Researcher: A leucine on one of the target's helices meets both CDR1 and CDR3 of our nanobody. The target is a DUF3791 domain-containing protein from Lachnoanaerobaculum, possibly just one domain of it.

Target sequence: MEREIIYDISVLEYVLFCIEGLAKKLGKDGREVYQILTEDSDILNSYIVPSYDVLHTQGKDYIIEDILDVMKKRGLTV

Starting nanobody: QVQLVESGGGLVQAGDSLRLACAASGIPSSINLIGWFRQAPGKEREYIARIETSGGGTYYADSVKGRYTISRDNAKNTAYLQMNSLKPEDTANYYCAALNGFLSGGRRHISIYWGQGTQVTVSS

Predicted complex (target, then binder):
């Protein structure tokens, strides 16, 4: 009962949008970015996913810079 | 042990068709979306198509809309990308990804599983 399957495609596509935007900004492969967000940190599920309701209506540049700022504040070298 | 393996890439001429397959094993039944990306040398990775695993809803990027068709075979746990009227600018490494979303303690959690890619080369 702790886990419930969700089919919110909008959140899933938002996550893809964030990863591809970060990949462009960082000059990295999307898989690399995913590893940074899930293995080197917990930013994907602790910040990106929970902030969907607030951020998904903002412009691309704003969203990507916001996430980059979080990565820097959490000490990630990118 | 989730594994995605792309196949069906190759060298073709402009105007030809090609069908890519993304075969999945070990994937949890909770997979919500299977998508295709491509990346040409020196260019950004492009999100080109996806299919919802429930209900079959699709999306296509404008660059491929009308030429590419995504489908899936539930019995084989495989997604397909039919690519018609290929152009030299479609030359790229093509990747699939499977996305899983669930709630745990009221929080959304997302996992992504990536394939390794298959090369498509379209000569003029």
């Amino acid at each position: 009962m702790e886990r419930e399957i969700i089919y919110d495609i909008s959140v899933l596509e938002y996550v893809l949008f964030c990863i591809e935007g970060l990949a462009k900004k960082l000059g990295k492969d999307g898989r690399e970015v995913y590893q940074i967000l899930t293995e080197d940190s917990d930013i994907l599920n602790s910040y990106i996913v929970p902030s969907y309701d607030v951020l998904h209506t903002q412009g691309k540049d704003y969203i990507i810079e916001d996430i980059l700022d979080v990565m820097k504040k959490r000490g990630l070298t990118v | 042990q989730v594994q995605l393996v792309e196949s069906g890439g190759g060298l073709v001429q402009a105007g030809d068709s090609l069908r890519l397959a993304c075969a999945a094993s070990g994937i949890p039944s909770s997979i919500n979306l299977i998508g295709w990306f491509r990346q040409a040398p020196g260019k950004e990775r492009e999100y080109i198509a996806r299919i919802e695993t429930s209900g079959g809803g699709t999306y296509y990027a404008d660059s491929v809309k009308g030429r590419y068709t995504i489908s899936r075979d539930n019995a084989k746990n495989t997604a397909y990308l039919q690519m018609n009227s290929l152009k030299p600018e479609d030359t790229a490494n093509y990747y699939c990804a499977a996305l899983n979303g669930f709630l745990s303690g009221g929080r959304r959690h997302i996992s992504i599983y990536w394939g390794q890619g298959t090369q498509v080369t379209v000569s003029s």

How do they fit together?

Modeller: The structures are computed, and each outcome is inferred from how a prediction rates the interface, so nothing here is measured. Numbering runs sequentially along each chain, without an antibody scheme. That leucine, target L12, forms a hydrophobic face with I9, V15 and L16, flanked by acidic E13 and E20. The nanobody covers it with loops and framework, while CDR3 also follows the target's N-terminal stretch. A mutant replaces the working design only if it ranks higher.

Researcher: What do L103→S, R108→G and I112→L do in CDR3?

Modeller: The mutant ranks lower. S103 keeps the backbone hydrogen bond to target E4, but glycine gives up R108's salt bridge to target D8 and its packing on I6, V11 and V49. Those losses may outweigh L112's new reach to target L16 and I19.

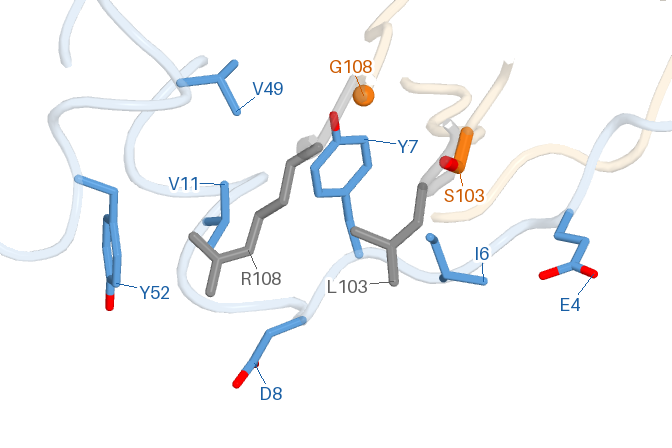
R108→G and L103→S near target E4, I6 and D8, with old side chains gray, new ones orange and target residues blue. Dashes in these pictures mark polar contacts in a single prediction; the discussion ignores those that don't recur across predictions.

Researcher: And S30→M in CDR1, with I110→Q and I112→Y?

Modeller: Predicted affinity falls sharply, and no reliable pose emerges. I110 normally sits against target L12, V15 and V49, a greasy patch that plausibly suits polar glutamine poorly, though the other edits could contribute.

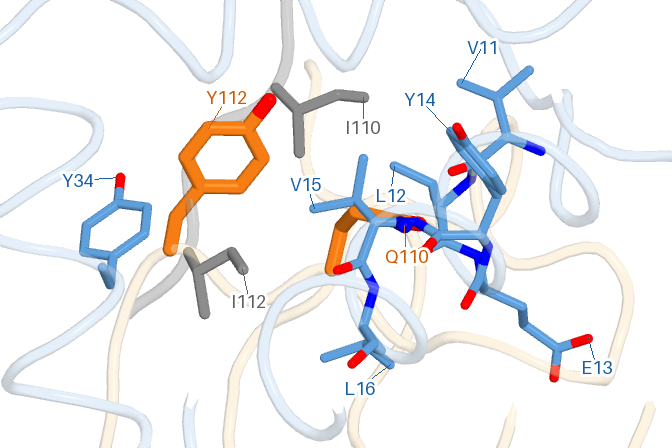
I110→Q and I112→Y laid onto the earlier pose, near target L12, V15 and Y34.

Researcher: What about F102→L, L103→S and H109→L?

Modeller: This ranks far lower, with the binder's placement uncertain. The original side chains rest on target R3, I6 and N45, respectively, but I cannot tell which matters.

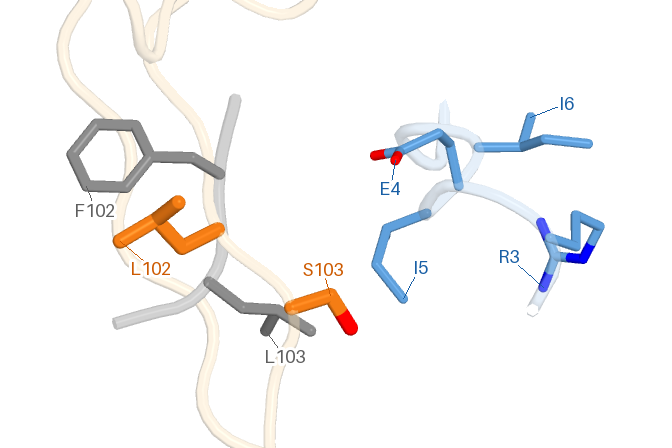
F102→L and L103→S beside target R3, E4 and I6.

Researcher: Suppose CDR3 takes N100→R, F102→Y and H109→R.

Modeller: Predicted affinity rises, and all three enter the working design. N100 only grazed target L12, whereas R100 forms salt bridges with target E2 and E4. Y102 shifts from target R3 to E2, and R109 adds a backbone hydrogen bond to target Y7. Complementing the acidic N-terminus may help, even as hydrogen bonds to target I6 disappear.

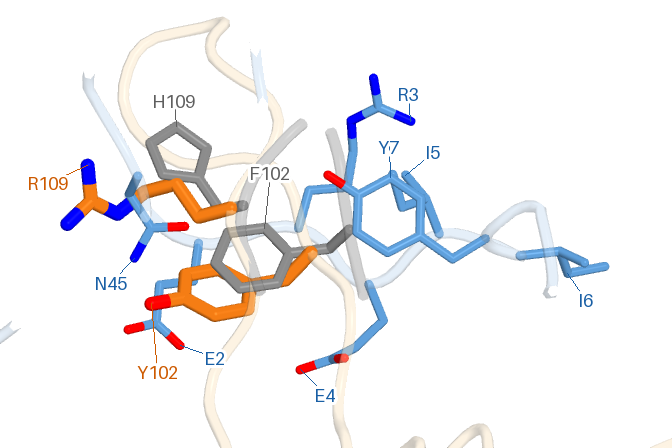
F102→Y and H109→R near target E2, R3, Y7 and N45.

Researcher: How about G57→S in CDR2, with S104→R and I110→V?

Modeller: It ranks higher, so these edits carry forward too. V110 loses touch with target Y7 but still fits against L12, V15 and V49. Binder position 57 stays clear of the target, and R104 only brushes target M1. The contacts don't explain the gain.

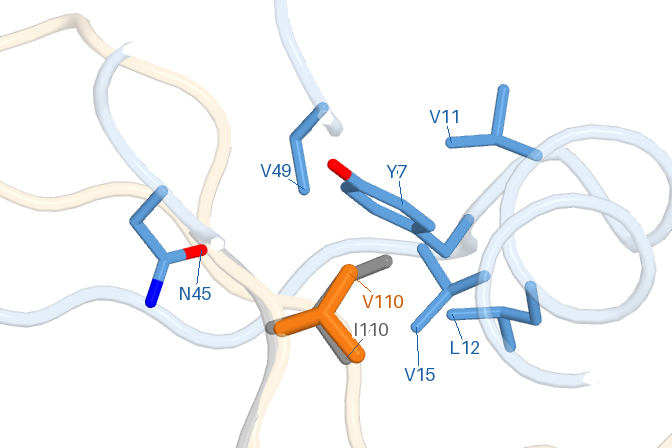
I110→V among target L12, V15, N45 and V49.

Researcher: What follows from G101→P, Y102→F and G105→E?

Modeller: Predicted affinity falls. P101 gains packing on target Y7 and L12, and F102 stays against target E2, but binder N32 leaves L12. Proline may constrain the loop, or E105 may be unwelcome near the acidic N-terminus.

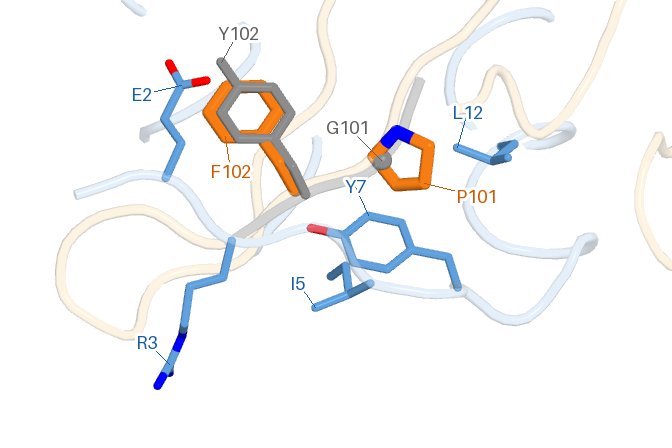
Y102→F and G101→P near target E2, Y7 and L12.

Researcher: And L33→V in CDR1, with G101→Y and R108→V?

Modeller: The ranking is about level, so the working design stays. V33 loosens the packing on target I9 and L12, while Y101 spreads across target I5, Y7, D8, V11 and L12. Perhaps these offset each other. R108 is only loosely engaged by now, as is its replacement.

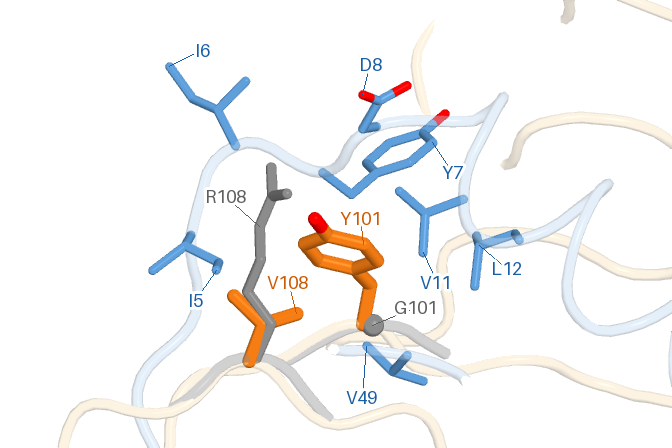
G101→Y and R108→V near target I5, Y7, D8 and L12.

Researcher: What happens with R50→Y in CDR2, L103→I and I112→F?

Modeller: It ranks much lower. Y50 hydrogen-bonds to target E13 but cannot keep arginine's salt bridge, a plausible cost. I103 adds packing on target I5, and F112 on target L16 and I19, so extra contact alone is not enough.

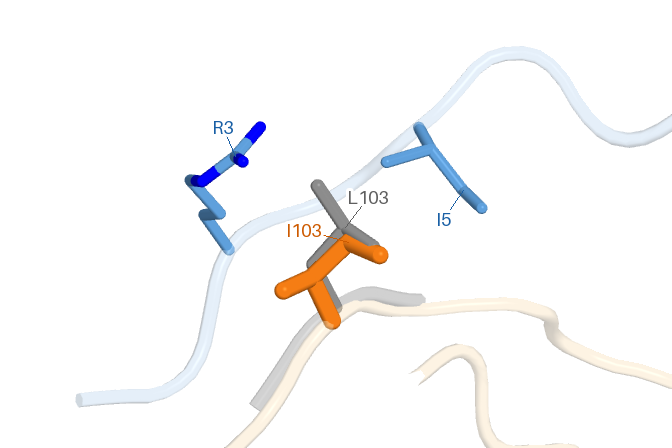
L103→I beside target R3 and I5.

Researcher: Take E52→K, Y102→F and R108→W.

Modeller: Predicted affinity falls steeply. K52 still touches target I9, but puts a positive charge near binder R50. F102 leaves target E2, bulky W108 settles on target I5, I6 and Y7, and binder L33 loses target L12. Charge or bulk might be disturbing the fit.

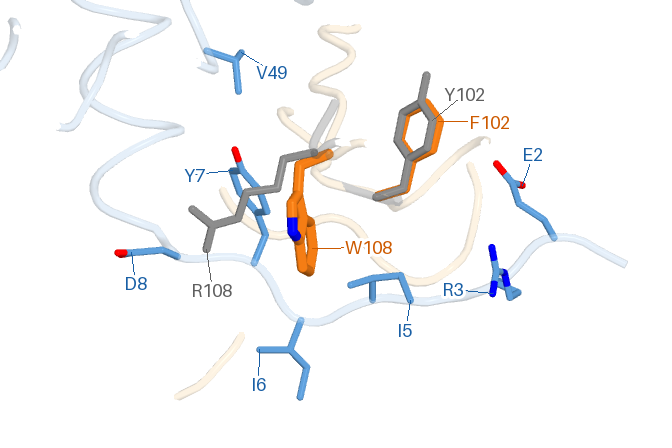
R108→W and Y102→F near target E2, I5, I6 and Y7.

Researcher: Where do L33→R, L103→F and G105→L land?

Modeller: Far lower in the ranking. R33 gains a salt bridge to target E13 but gives up L12, probably a poor trade on a hydrophobic face. F103 keeps the backbone bond to target R3, and L105 makes no lasting contact.

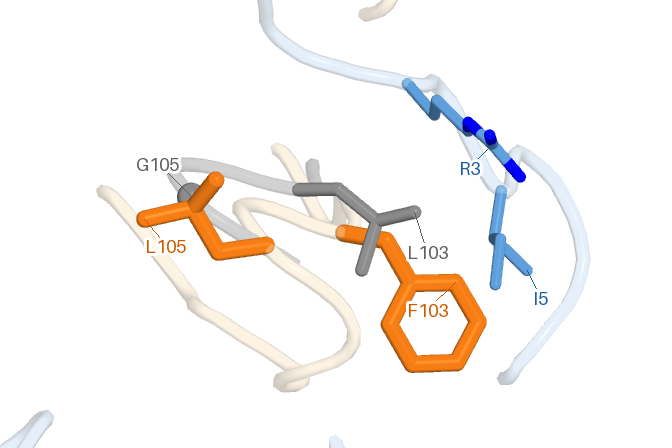
L103→F and G105→L near target R3 and I5.

Researcher: What about P28→T and L33→K in CDR1, with I112→L?

Modeller: There is a large fall in predicted affinity, and no dependable pose. P28 had no stable contact to lose. Lysine brings charge to where L33 covered target I9 and L12, which I suspect hurts, though the edit at 112 clouds that.

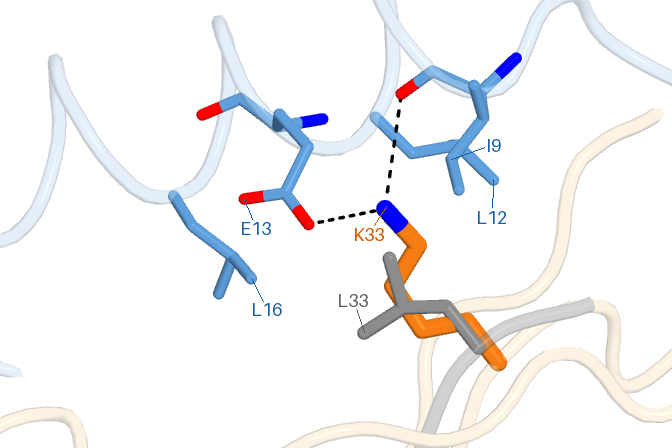
L33→K beside target I9, L12 and E13.

Researcher: And L33→W, Y102→R and L103→H?

Modeller: That mutant ranks far lower. R102 forms a salt bridge with target E2, but H103 loses the backbone bond to target R3. W33 trades target L12 for L16, which binder L99 stops touching, suggesting that the ring is too large here.

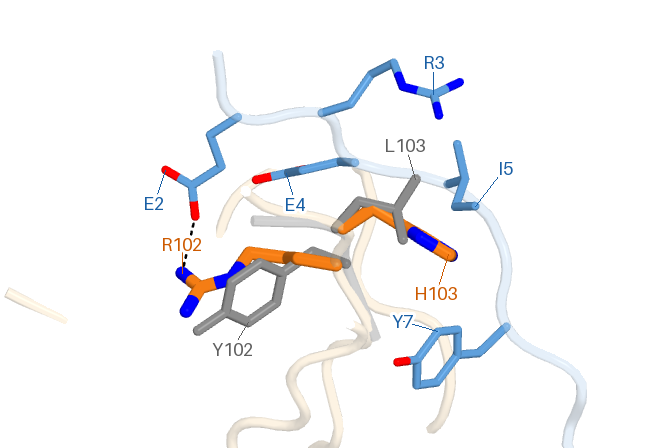
L103→H and Y102→R near target E2, R3, I5 and Y7.

Researcher: How do L33→R, S111→G and I112→T fare?

Modeller: Predicted affinity falls a long way, leaving the pose unresolved. Charge again replaces the leucine facing target L12. Beside target Y34, threonine offers less hydrophobic surface than I112, and G111 may loosen the loop. Any could contribute.

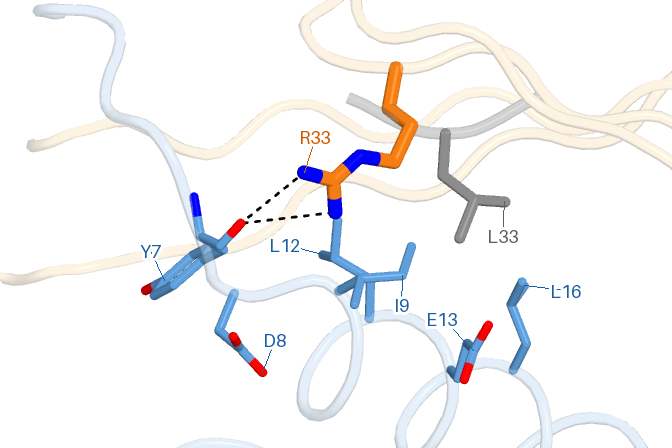
L33→R near target I9, L12 and E13.

Researcher: What of N32→D, R50→K and R109→Y?

Modeller: It ranks lower. Each keeps its target partner: D32 touches L12, K50 pairs with E13, and Y109 rests on N45. The contacts leave this unexplained, though aspartate may be costly beside a leucine.

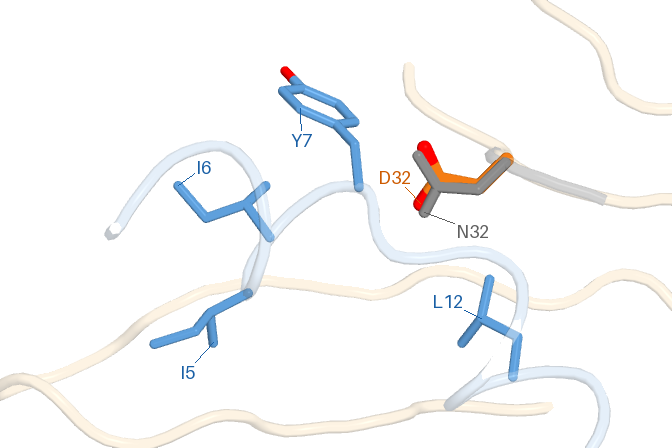
N32→D near target Y7 and L12.

Researcher: Consider S30→D, L33→D and L103→V.

Modeller: Predicted affinity falls heavily. D30 gains a salt bridge to target R3, and V103's backbone bond moves from R3 to E4. D33 hydrogen-bonds to target Y7 but abandons I9 and L12, again suggesting that this position needs hydrophobic cover.

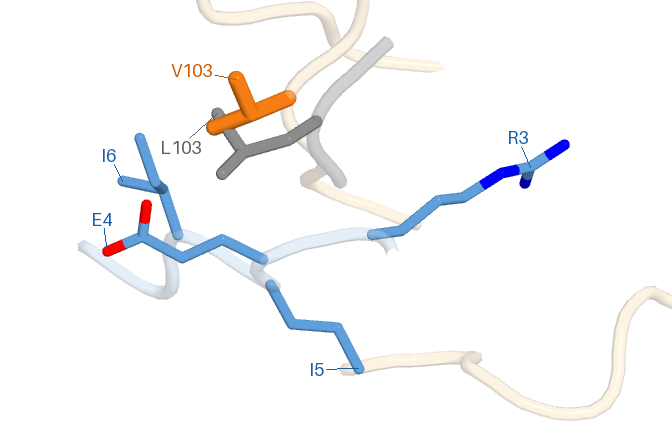
L103→V beside target R3, E4 and I6.

Researcher: And S30→A, E52→A and G105→D?

Modeller: Predicted affinity hardly moves, and the edits are not kept. Binder position 30 stays out of contact, and D105 hydrogen-bonds to the backbone of target M1, so an acid seems tolerable there. A52 still touches target I9, suggesting that glutamate's charge is dispensable.

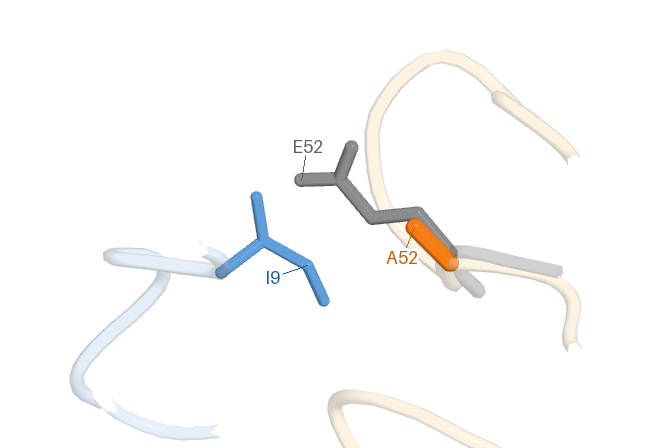
E52→A beside target I9.

Researcher: What do P28→T, L103→I and R109→H give?

Modeller: Much the same ranking, so the working design stands. T28 stays off the target, I103 keeps the backbone bond to target R3, and H109 rests on target N45 as arginine did. This points to R50→Y or I112→F as the likelier trouble in the earlier mutant with L103→I.

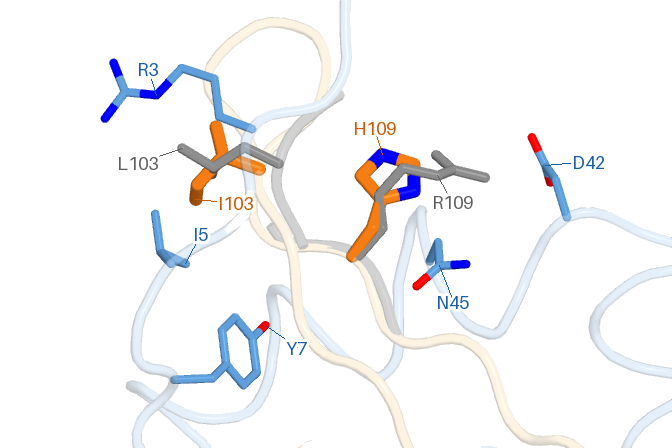
L103→I and R109→H near target R3, I5 and N45.

Researcher: Which design is best overall?

Modeller: The one combining G57→S, N100→R, F102→Y, S104→R, H109→R and I110→V. It ranks far higher than the start, with moderate confidence in its predicted interface.

Final sequence: QVQLVESGGGLVQAGDSLRLACAASGIPSSINLIGWFRQAPGKEREYIARIETSGGSTYYADSVKGRYTISRDNAKNTAYLQMNSLKPEDTANYYCAALRGYLRGGRRRVSIYWGQGTQVTVSS

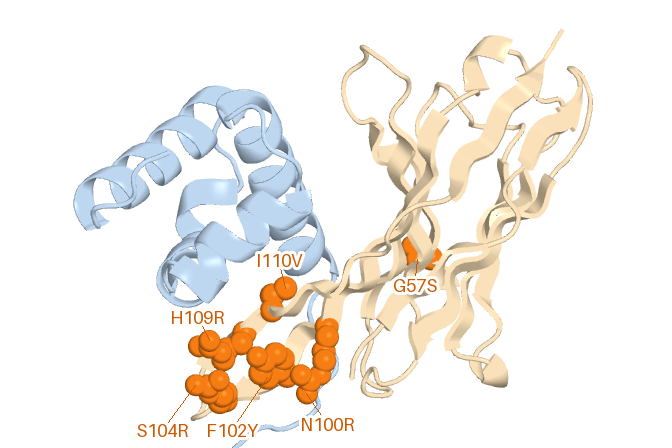
The final complex, with the target pale blue, the binder pale orange and side chains differing from the start as orange spheres.

Researcher: So what does this target want from a binder?

Modeller: The predictions favor modest aliphatic side chains on its hydrophobic face: binder L33 on target I9 and L12, L99 on L12 and L16, and V110 on L12, V15 and V49. Binder I112 and W114 cover target Y34, while F37 and Y47 meet target L16.

Around that face, they favor complementary charge: binder R50 with target E13, R45 with E20, R100 with E2, and E44 with K24. Binder Y102 also rests on target E2, and leucine or isoleucine at 103 keeps a backbone bond to target R3.

Because the edits come in groups, individual roles remain inferences. Still, the predictions argue against charge or a large ring at binder position 33 and a polar side chain at 110, and every mutant replacing R50 or I112 ranks lower. Above all, avoid gaining a peripheral contact at the expense of packing on target L12.